Fitting a nanobody to a DUF3461 family protein

This site on a DUF3461 family protein from Oceanisphaera mixes oily helix and strand surfaces with acidic loops. A binder must cover the nonpolar parts while leaving the charges with water or a polar partner.

Target: MSDFPTLIAMGIENTRAIARFKVCHTSTEDQLKIYFHPAQDGCQPASLKFGFSHQDDKTVLGQALSELHLLLGEEPSTTDAKLAIAENLTNLEQVMHAKMEEIRQRLASL

Starting nanobody: QVQLQESGGGLVQAGGSLRLSCAASGSSISGKIMGWYRQAPGKQREFVAISYSRDRNYAGSVKGRFTISRDNAKNTVYLQMNSLEPEDTAVYYCNVLEGRVLYWGQGTQVTVSA

Backbone model:
Amino acid sequence: MSDFPTLIAMGIENTRAIARFKVCHTSTEDQLKIYFHPAQDGCQPASLKFGFSHQDDKTVLGQALSELHLLLGEEPSTTDAKLAIAENLTNLEQVMHAKMEEIRQRLASL
Amino acid sequence: QVQLQESGGGLVQAGGSLRLSCAASGSSISGKIMGWYRQAPGKQREFVAISYSRDRNYAGSVKGRFTISRDNAKNTVYLQMNSLEPEDTAVYYCNVLEGRVLYWGQGTQVTVSA
């Protein structure tokens, strides 16, 4: 039996190709986006998106997230916090770099 | 325990059409992921189409030619296959995700002759 039946049912037969995922919440649905490692042949899509209507029961989404967290080796709440921290660090680095470049330009002009 | 039975396979000439049916028993298919997969001799099983809620997703090789649909009242999912090519020759399987278990049918043979 497969360790990841929900992902297979969603059409993802090579689960090792999964690099990351995220959930986007809209007014009408939750969207699960799954991103793949680049394929050596380049024939696979870079990502897949699945919509889960707010009118529908969330069992399938919850099962898919549980399988994704197991596959990627993270606790669900730990993985969410880790992703949020990593994004905050990346944003801070970009802001700091832009500010450092501004300061360098001002110094060089005098 | 859900049981799935595929039907509608057969021999068809290239360019022709077939409609596959997958009748479920033992549980309702309403609200569940159902899909079609295929396996040609000596090849790995290949995703064809899935149906979940209002979403329909297709493999690139069949997009525009195949259509998945469902009839919850008949507890049945269908695969309409148009513009068939010899490369579509395979055993076609349907599946359903019930809880955390993926159930498969026994398969129906589709053969497309040149």
């Amino acid at each position: 039996m497969s360790d990841f039946p929900t992902l297979i049912a969603m059409g993802i037969e090579n689960t090792r190709a999964i690099a990351r995922f995220k959930v986007c919440h809209t007014s009408t649905e939750d969207q699960l986006k799954i991103y793949f490692h680049p394929a050596q042949d380049g024939c696979q899509p870079a990502s897949l998106k699945f919509g889960f209507s707010h009118q529908d029961d969330k069992t399938v989404l919850g099962q898919a997230l549980s399988e994704l967290h197991l596959l990627l080796g993270e606790e669900p709440s730990t993985t969410d916090a880790k992703l949020a921290i990593a994004e905050n660090l990346t944003n801070l680095e970009q802001v700091m770099h832009a500010k450092m470049e501004e300061i360098r330009q001002r110094l060089a002009s005098l | 325990q859900v049981q799935l039975q595929e039907s509608g396979g057969g021999l068809v000439q290239a360019g022709g059409s077939l409609r596959l049916s997958c009748a479920a028993s033992g549980s309702s298919i309403s609200g569940k992921i159902m899909g079609w997969y295929r396996q040609a001799p000596g090849k790995q099983r290949e995703f064809v189409a899935i149906s979940y809620s209002r979403d329909r997703n297709y493999a690139g090789s069949v997009k525009g030619r195949f259509t998945i649909s469902r009839d919850n009242a008949k507890n049945t999912v269908y695969l309409q296959m148009n513009s068939l090519e010899p490369e579509d020759t395979a055993v076609y399987y349907c599946n359903v995700l019930e809880g955390r278990v993926l159930y498969w049918g026994q398969g129906t043979q589709v053969t497309v002759s040149a």

All structures and binding outcomes here are computed predictions, not observations. Numbering is sequential along each chain, not by an antibody scheme.

Initially, the binder's I33 in CDR1 touches target A9 and V60. In CDR2, its I50 and Y52 cover target M10, F52 and V60, while its L97 and L102 in CDR3 lie along the target's first helix. Each step alters the working design, the best so far, and only improvements carry forward.

Problem 1. After I33L+D55E, how well is the nanobody predicted to bind?

Solution. Probably better than before, and both changes stay. Binder L33 keeps target A9 and trades V60 for M10. Binder E55 loses aspartate's hydrogen bond to the target's G51 backbone and approaches the like-charged target E29. That looks unfavorable, so leucine's fit may supply the gain, though neither change is tested alone.

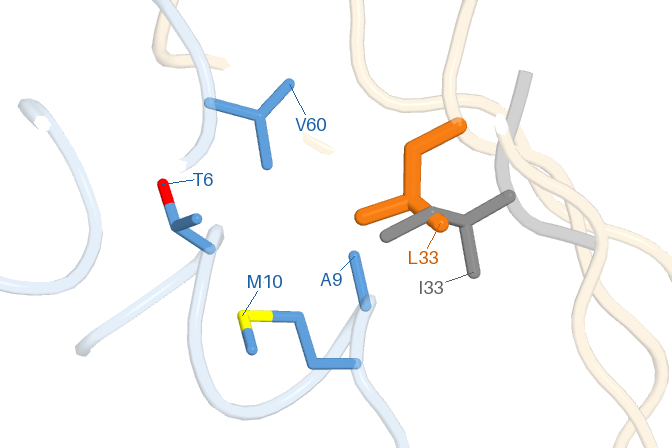
I33L, with the old side chain gray, the new one orange, and target A9, M10 and V60 blue. Dashes in these pictures mark polar contacts in a single prediction; only those that persist from model to model count as bonds in the text.

Problem 2. Claim: L33R+Y52W and the working design are predicted to bind about equally. True or false?

Solution. False; predicted binding is far worse, with no reliable placement. Binder L33 had rested on target A9 and M10, and binder Y52 on target F50 and F52. These nonpolar surfaces may not accommodate a charge or a larger ring.

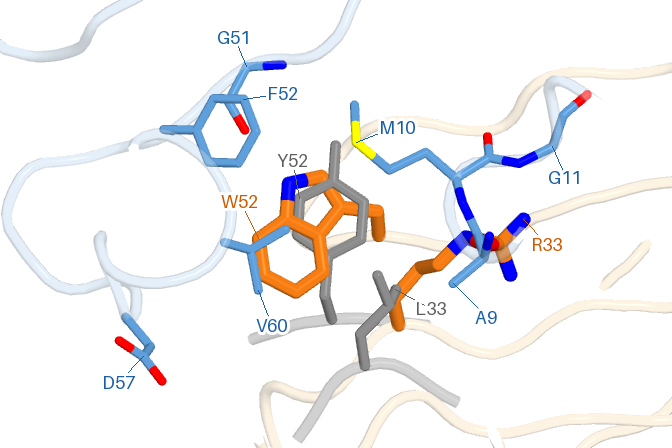
L33R+Y52W near target A9, M10, F52 and V60.

Problem 3. Claim: L33F+R100L improves predicted binding. Agree or disagree?

Solution. Disagree; it is expected to bind far worse, and its contacts are uncertain. The binder gains bulk beside target A9 and M10, and loses the long, charged side chain that lay against the target's polar Q63. Either could be costly.

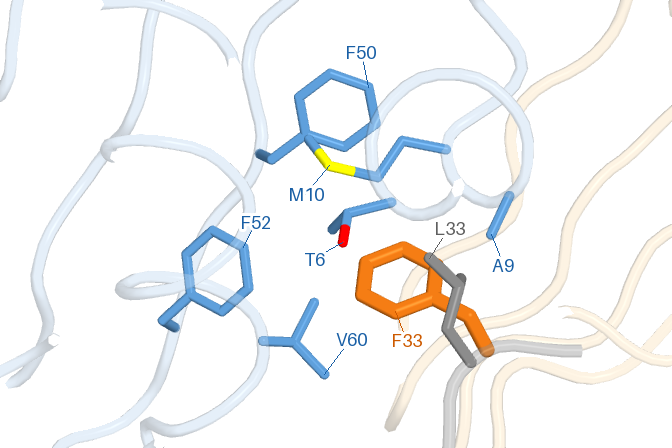
L33F near target A9, M10, F52 and V60.

Problem 4. How does predicted binding fare after L97F+L102I?

Solution. Probably far worse than before, with no dependable structure. The binder's two leucines had covered target P5, T6, I8 and A9. A rigid ring, or branching nearer the backbone, may fit this helix poorly despite being nonpolar.

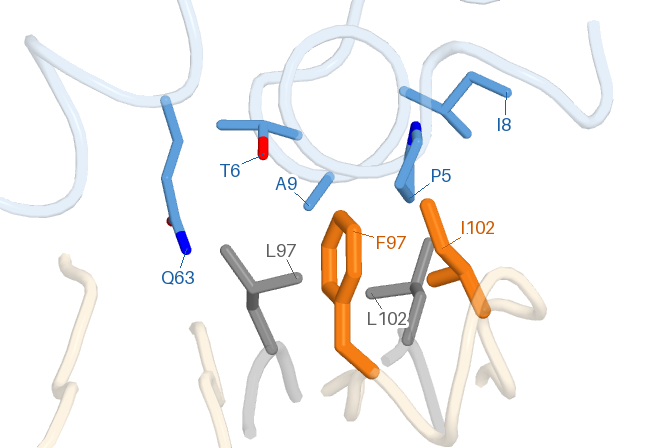
L97F+L102I beside target P5, T6, I8 and A9.

Problem 5. Claim: S53R+L97W leaves predicted binding about the same. True or false?

Solution. False; it is modelled as far weaker, and its position is unresolved. Binder S53 had hydrogen-bonded to target D56. Arginine could suit that acid in principle, but it is much larger, as is the tryptophan facing target P5, T6 and A9. Crowding is plausible.

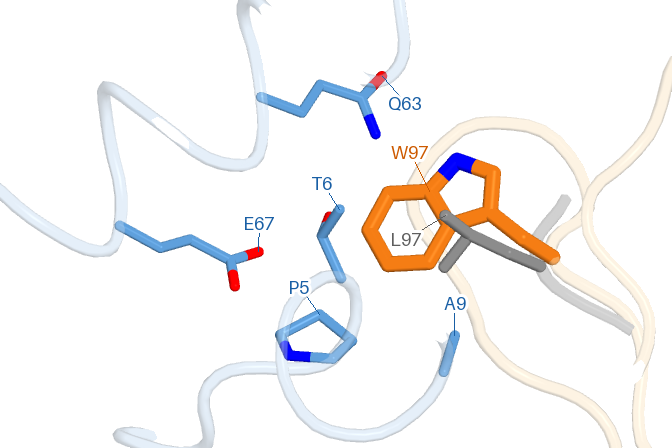
L97W laid onto the earlier pose, near target P5, T6 and A9.

Problem 6. Claim: S53L+R54N is a better predicted binder than the working design. Agree or disagree?

Solution. Disagree; it is expected to bind worse. Binder L53 touches target D56 but cannot make serine's hydrogen bond, and binder N54 loses arginine's faint contact with target Q55. An oily group against an acid may explain the decline.

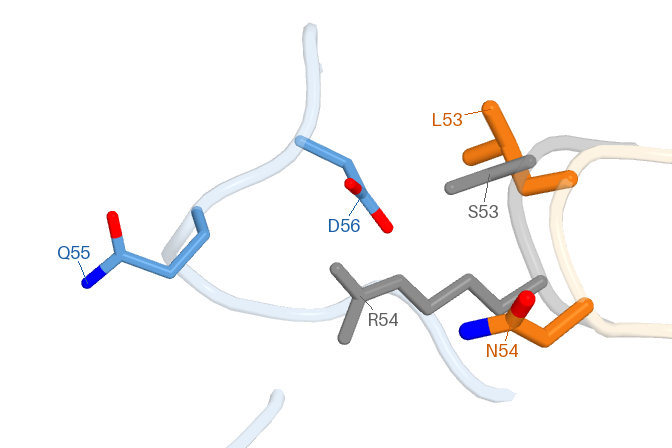
S53L+R54N beside target Q55 and D56.

Problem 7. After L33F+R100K, how well is the nanobody expected to bind?

Solution. Probably about as well as before, so neither change stays. Binder F33 additionally reaches target F52 and V60, but the binder's I50 and Y52 lose target F50 and F52 respectively, perhaps cancelling the gain. Binder K100 still meets target Q63. Only position 100 differs from step 3, which implicates leucine there in that decline.

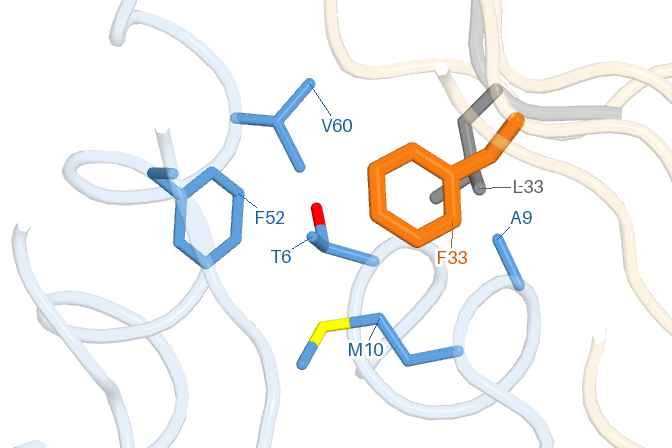
L33F among target A9, M10, F52 and V60.

Problem 8. Claim: E55R+L102F roughly matches the working design in predicted binding. True or false?

Solution. False; computed binding is far worse, and no trustworthy arrangement emerges. Binder R55 should remove the repulsion from target E29, but may be too long, or binder F102 may crowd target I8 and A9.

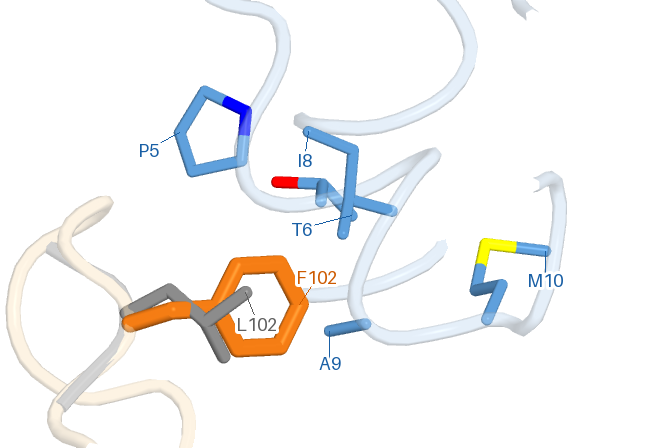
L102F overlaid on the earlier pose, near target I8 and A9.

Problem 9. Claim: L33S+L97I strengthens predicted binding. Agree or disagree?

Solution. Disagree; the prediction is far worse, with the binder's placement in doubt. Small, polar serine probably uncovers target A9 and M10, while isoleucine reshapes the surface facing target P5 and T6.

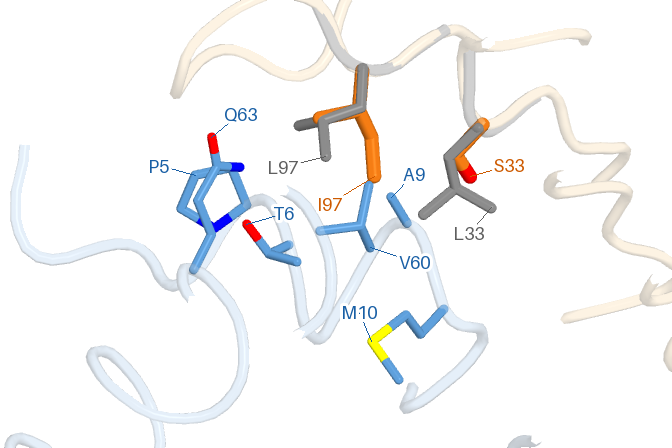
L33S+L97I laid onto the earlier pose, near target P5, T6, A9 and M10.

Problem 10. What happens to predicted binding after Y52D+L97M?

Solution. It probably becomes far weaker, and the new contacts are unclear. Aspartate replaces the binder's ring against target F50 and F52 with a charge, a likely penalty, although flexible methionine at the helix may contribute.

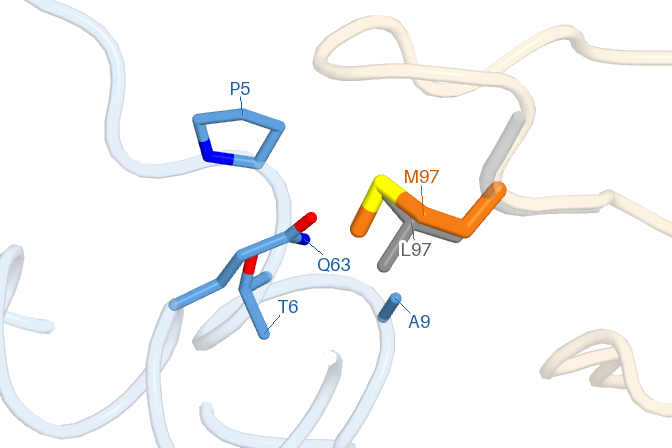
L97M overlaid on the earlier pose, near target P5, T6 and A9.

Problem 11. Claim: S53R+L102D makes little difference to predicted binding. True or false?

Solution. False; it is expected to bind far worse and cannot be placed reliably. The binder loses the serine that bonded to target D56 and offers an acid to the target's nonpolar I8 and A9. As in step 5, arginine's share cannot be separated.

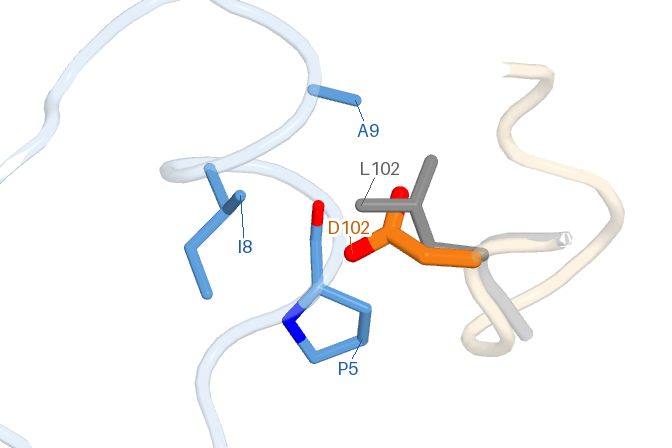
L102D laid onto the earlier pose, near target P5, I8 and A9.

Problem 12. Claim: Y52L+N57S is predicted to outbind the working design. Agree or disagree?

Solution. Disagree; modelled binding is far worse, with no settled geometry. Binder N57 had only grazed target K49 and F50, so losing the binder's Y52 ring against target F50 and F52 seems the likelier cause.

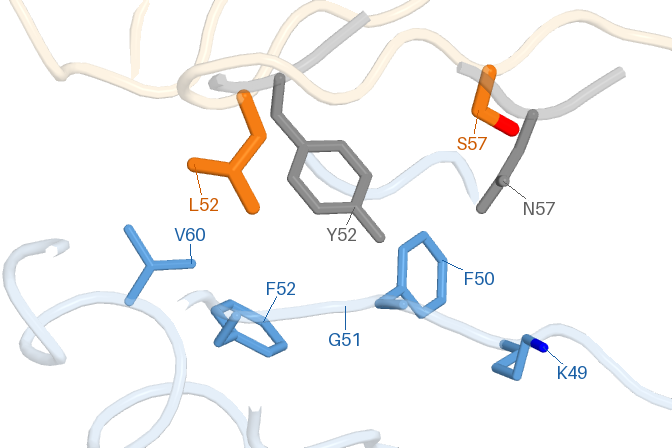
Y52L+N57S beside target K49, F50 and F52.

Problem 13. After I50L+R54S, how well is the nanobody predicted to bind?

Solution. Probably better than before, and both changes join the working design. Binder L50 retains target M10 and F50, binder S54 has no lasting contact, and binder W104 newly meets target I8. A subtle reseating is possible, but the contacts do not clearly explain the gain.

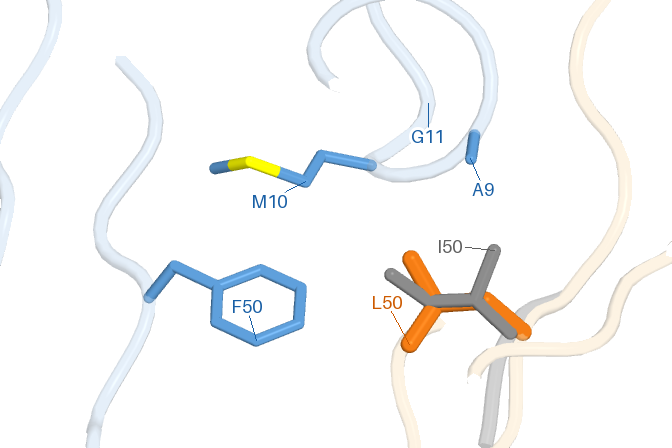
I50L near target M10 and F50.

Problem 14. Claim: L33Y+L97E and the working design have similar predicted affinity. True or false?

Solution. False; predicted affinity is far lower, and the complex is poorly defined. Both binder leucines had touched target A9. Burying a hydroxyl or an acid there probably costs favorable interactions with water.

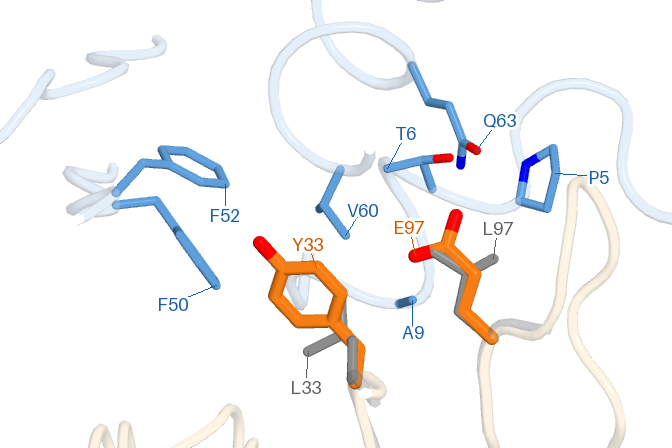
L33Y+L97E overlaid on the earlier pose, near target P5, A9 and V60.

Problem 15. Claim: L50Y+L102R makes a better predicted binder. Agree or disagree?

Solution. Disagree; it is computed to bind far worse, without a credible orientation. Tyrosine may crowd target M10 and F50, while arginine brings charge to target P5, I8 and A9.

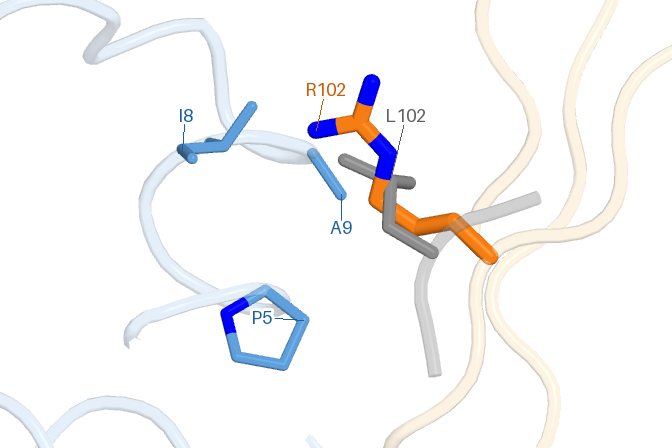
L102R beside target P5, I8 and A9.

Problem 16. After L50A+V101N, how strong is predicted binding?

Solution. Probably about as strong as before, so the working design stands. Binder A50 loses target F50 and only brushes target A9 and M10, while binder position 101 has no steady contact either way. Leucine's packing at position 50 seems dispensable.

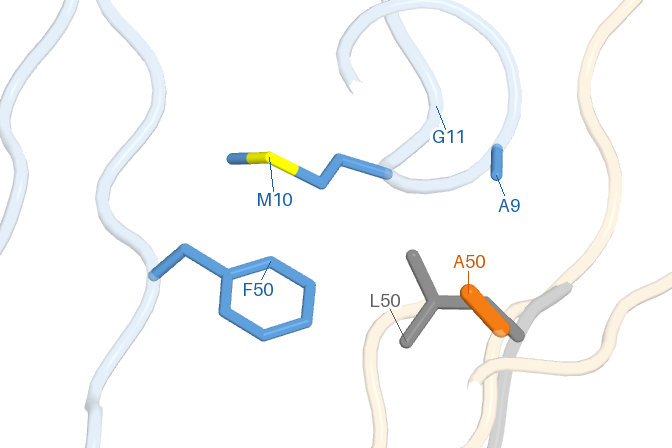
L50A near target A9, M10 and F50.

Problem 17. Claim: S53G+E55L is predicted to bind about as well as the working design. True or false?

Solution. False; it is predicted to bind better, and both changes stay. Binder L55 settles against target F50 and F52, where glutamate had only skimmed the strand. Binder G53 gives up the hydrogen bond to target D56, but may let the loop adjust. Binder Y52 gains a hydrogen bond to target D57 and binder R45 a salt bridge to target E13, although binder F47 loses its backbone bond to that glutamate. Neither change can be credited alone.

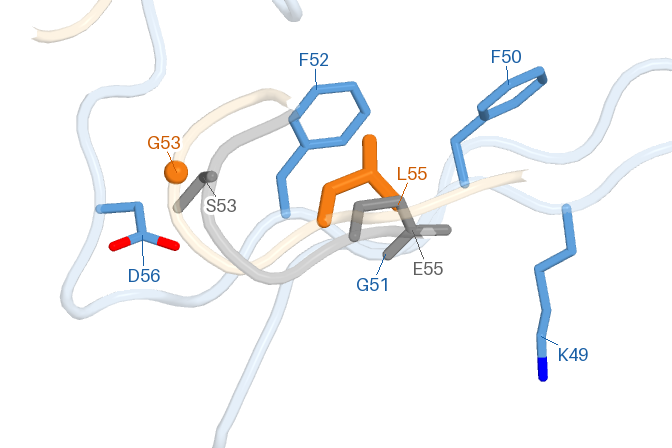
S53G+E55L beside target F50, F52 and D56.

The best design combines I33L+I50L+S53G+R54S+D55L. It is predicted to bind far better than the start, with a confidently modelled interface.

Final nanobody: QVQLQESGGGLVQAGGSLRLSCAASGSSISGKLMGWYRQAPGKQREFVALSYGSLRNYAGSVKGRFTISRDNAKNTVYLQMNSLEPEDTAVYYCNVLEGRVLYWGQGTQVTVSA

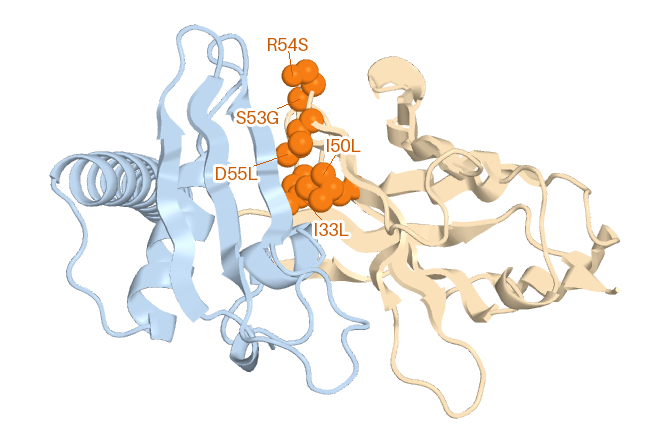
The final complex, with the target pale blue, the binder pale orange and side chains that differ from the start as orange spheres.

The predictions favor leucines at binder positions 33, 97 and 102 against the target's helices, and tyrosine at 52 with leucine at 55 over the target's F50 and F52 patch. Position 33 also tolerates phenylalanine, and position 50 accepts leucine or alanine. Binder position 100 appears to prefer a long, basic side chain beside target Q63.

Polar contacts complete the modelled interface: binder Y37 with the target's I8 backbone, and binder R45, Y52, S54 and G99 with target E13, D57, D56 and Q63 respectively. The predictions discourage charges at binder positions 33, 52, 97 and 102, aromatic rings at 97 and 102, and replacing Y52. Because the changes come in pairs, these preferences for individual positions remain inferences.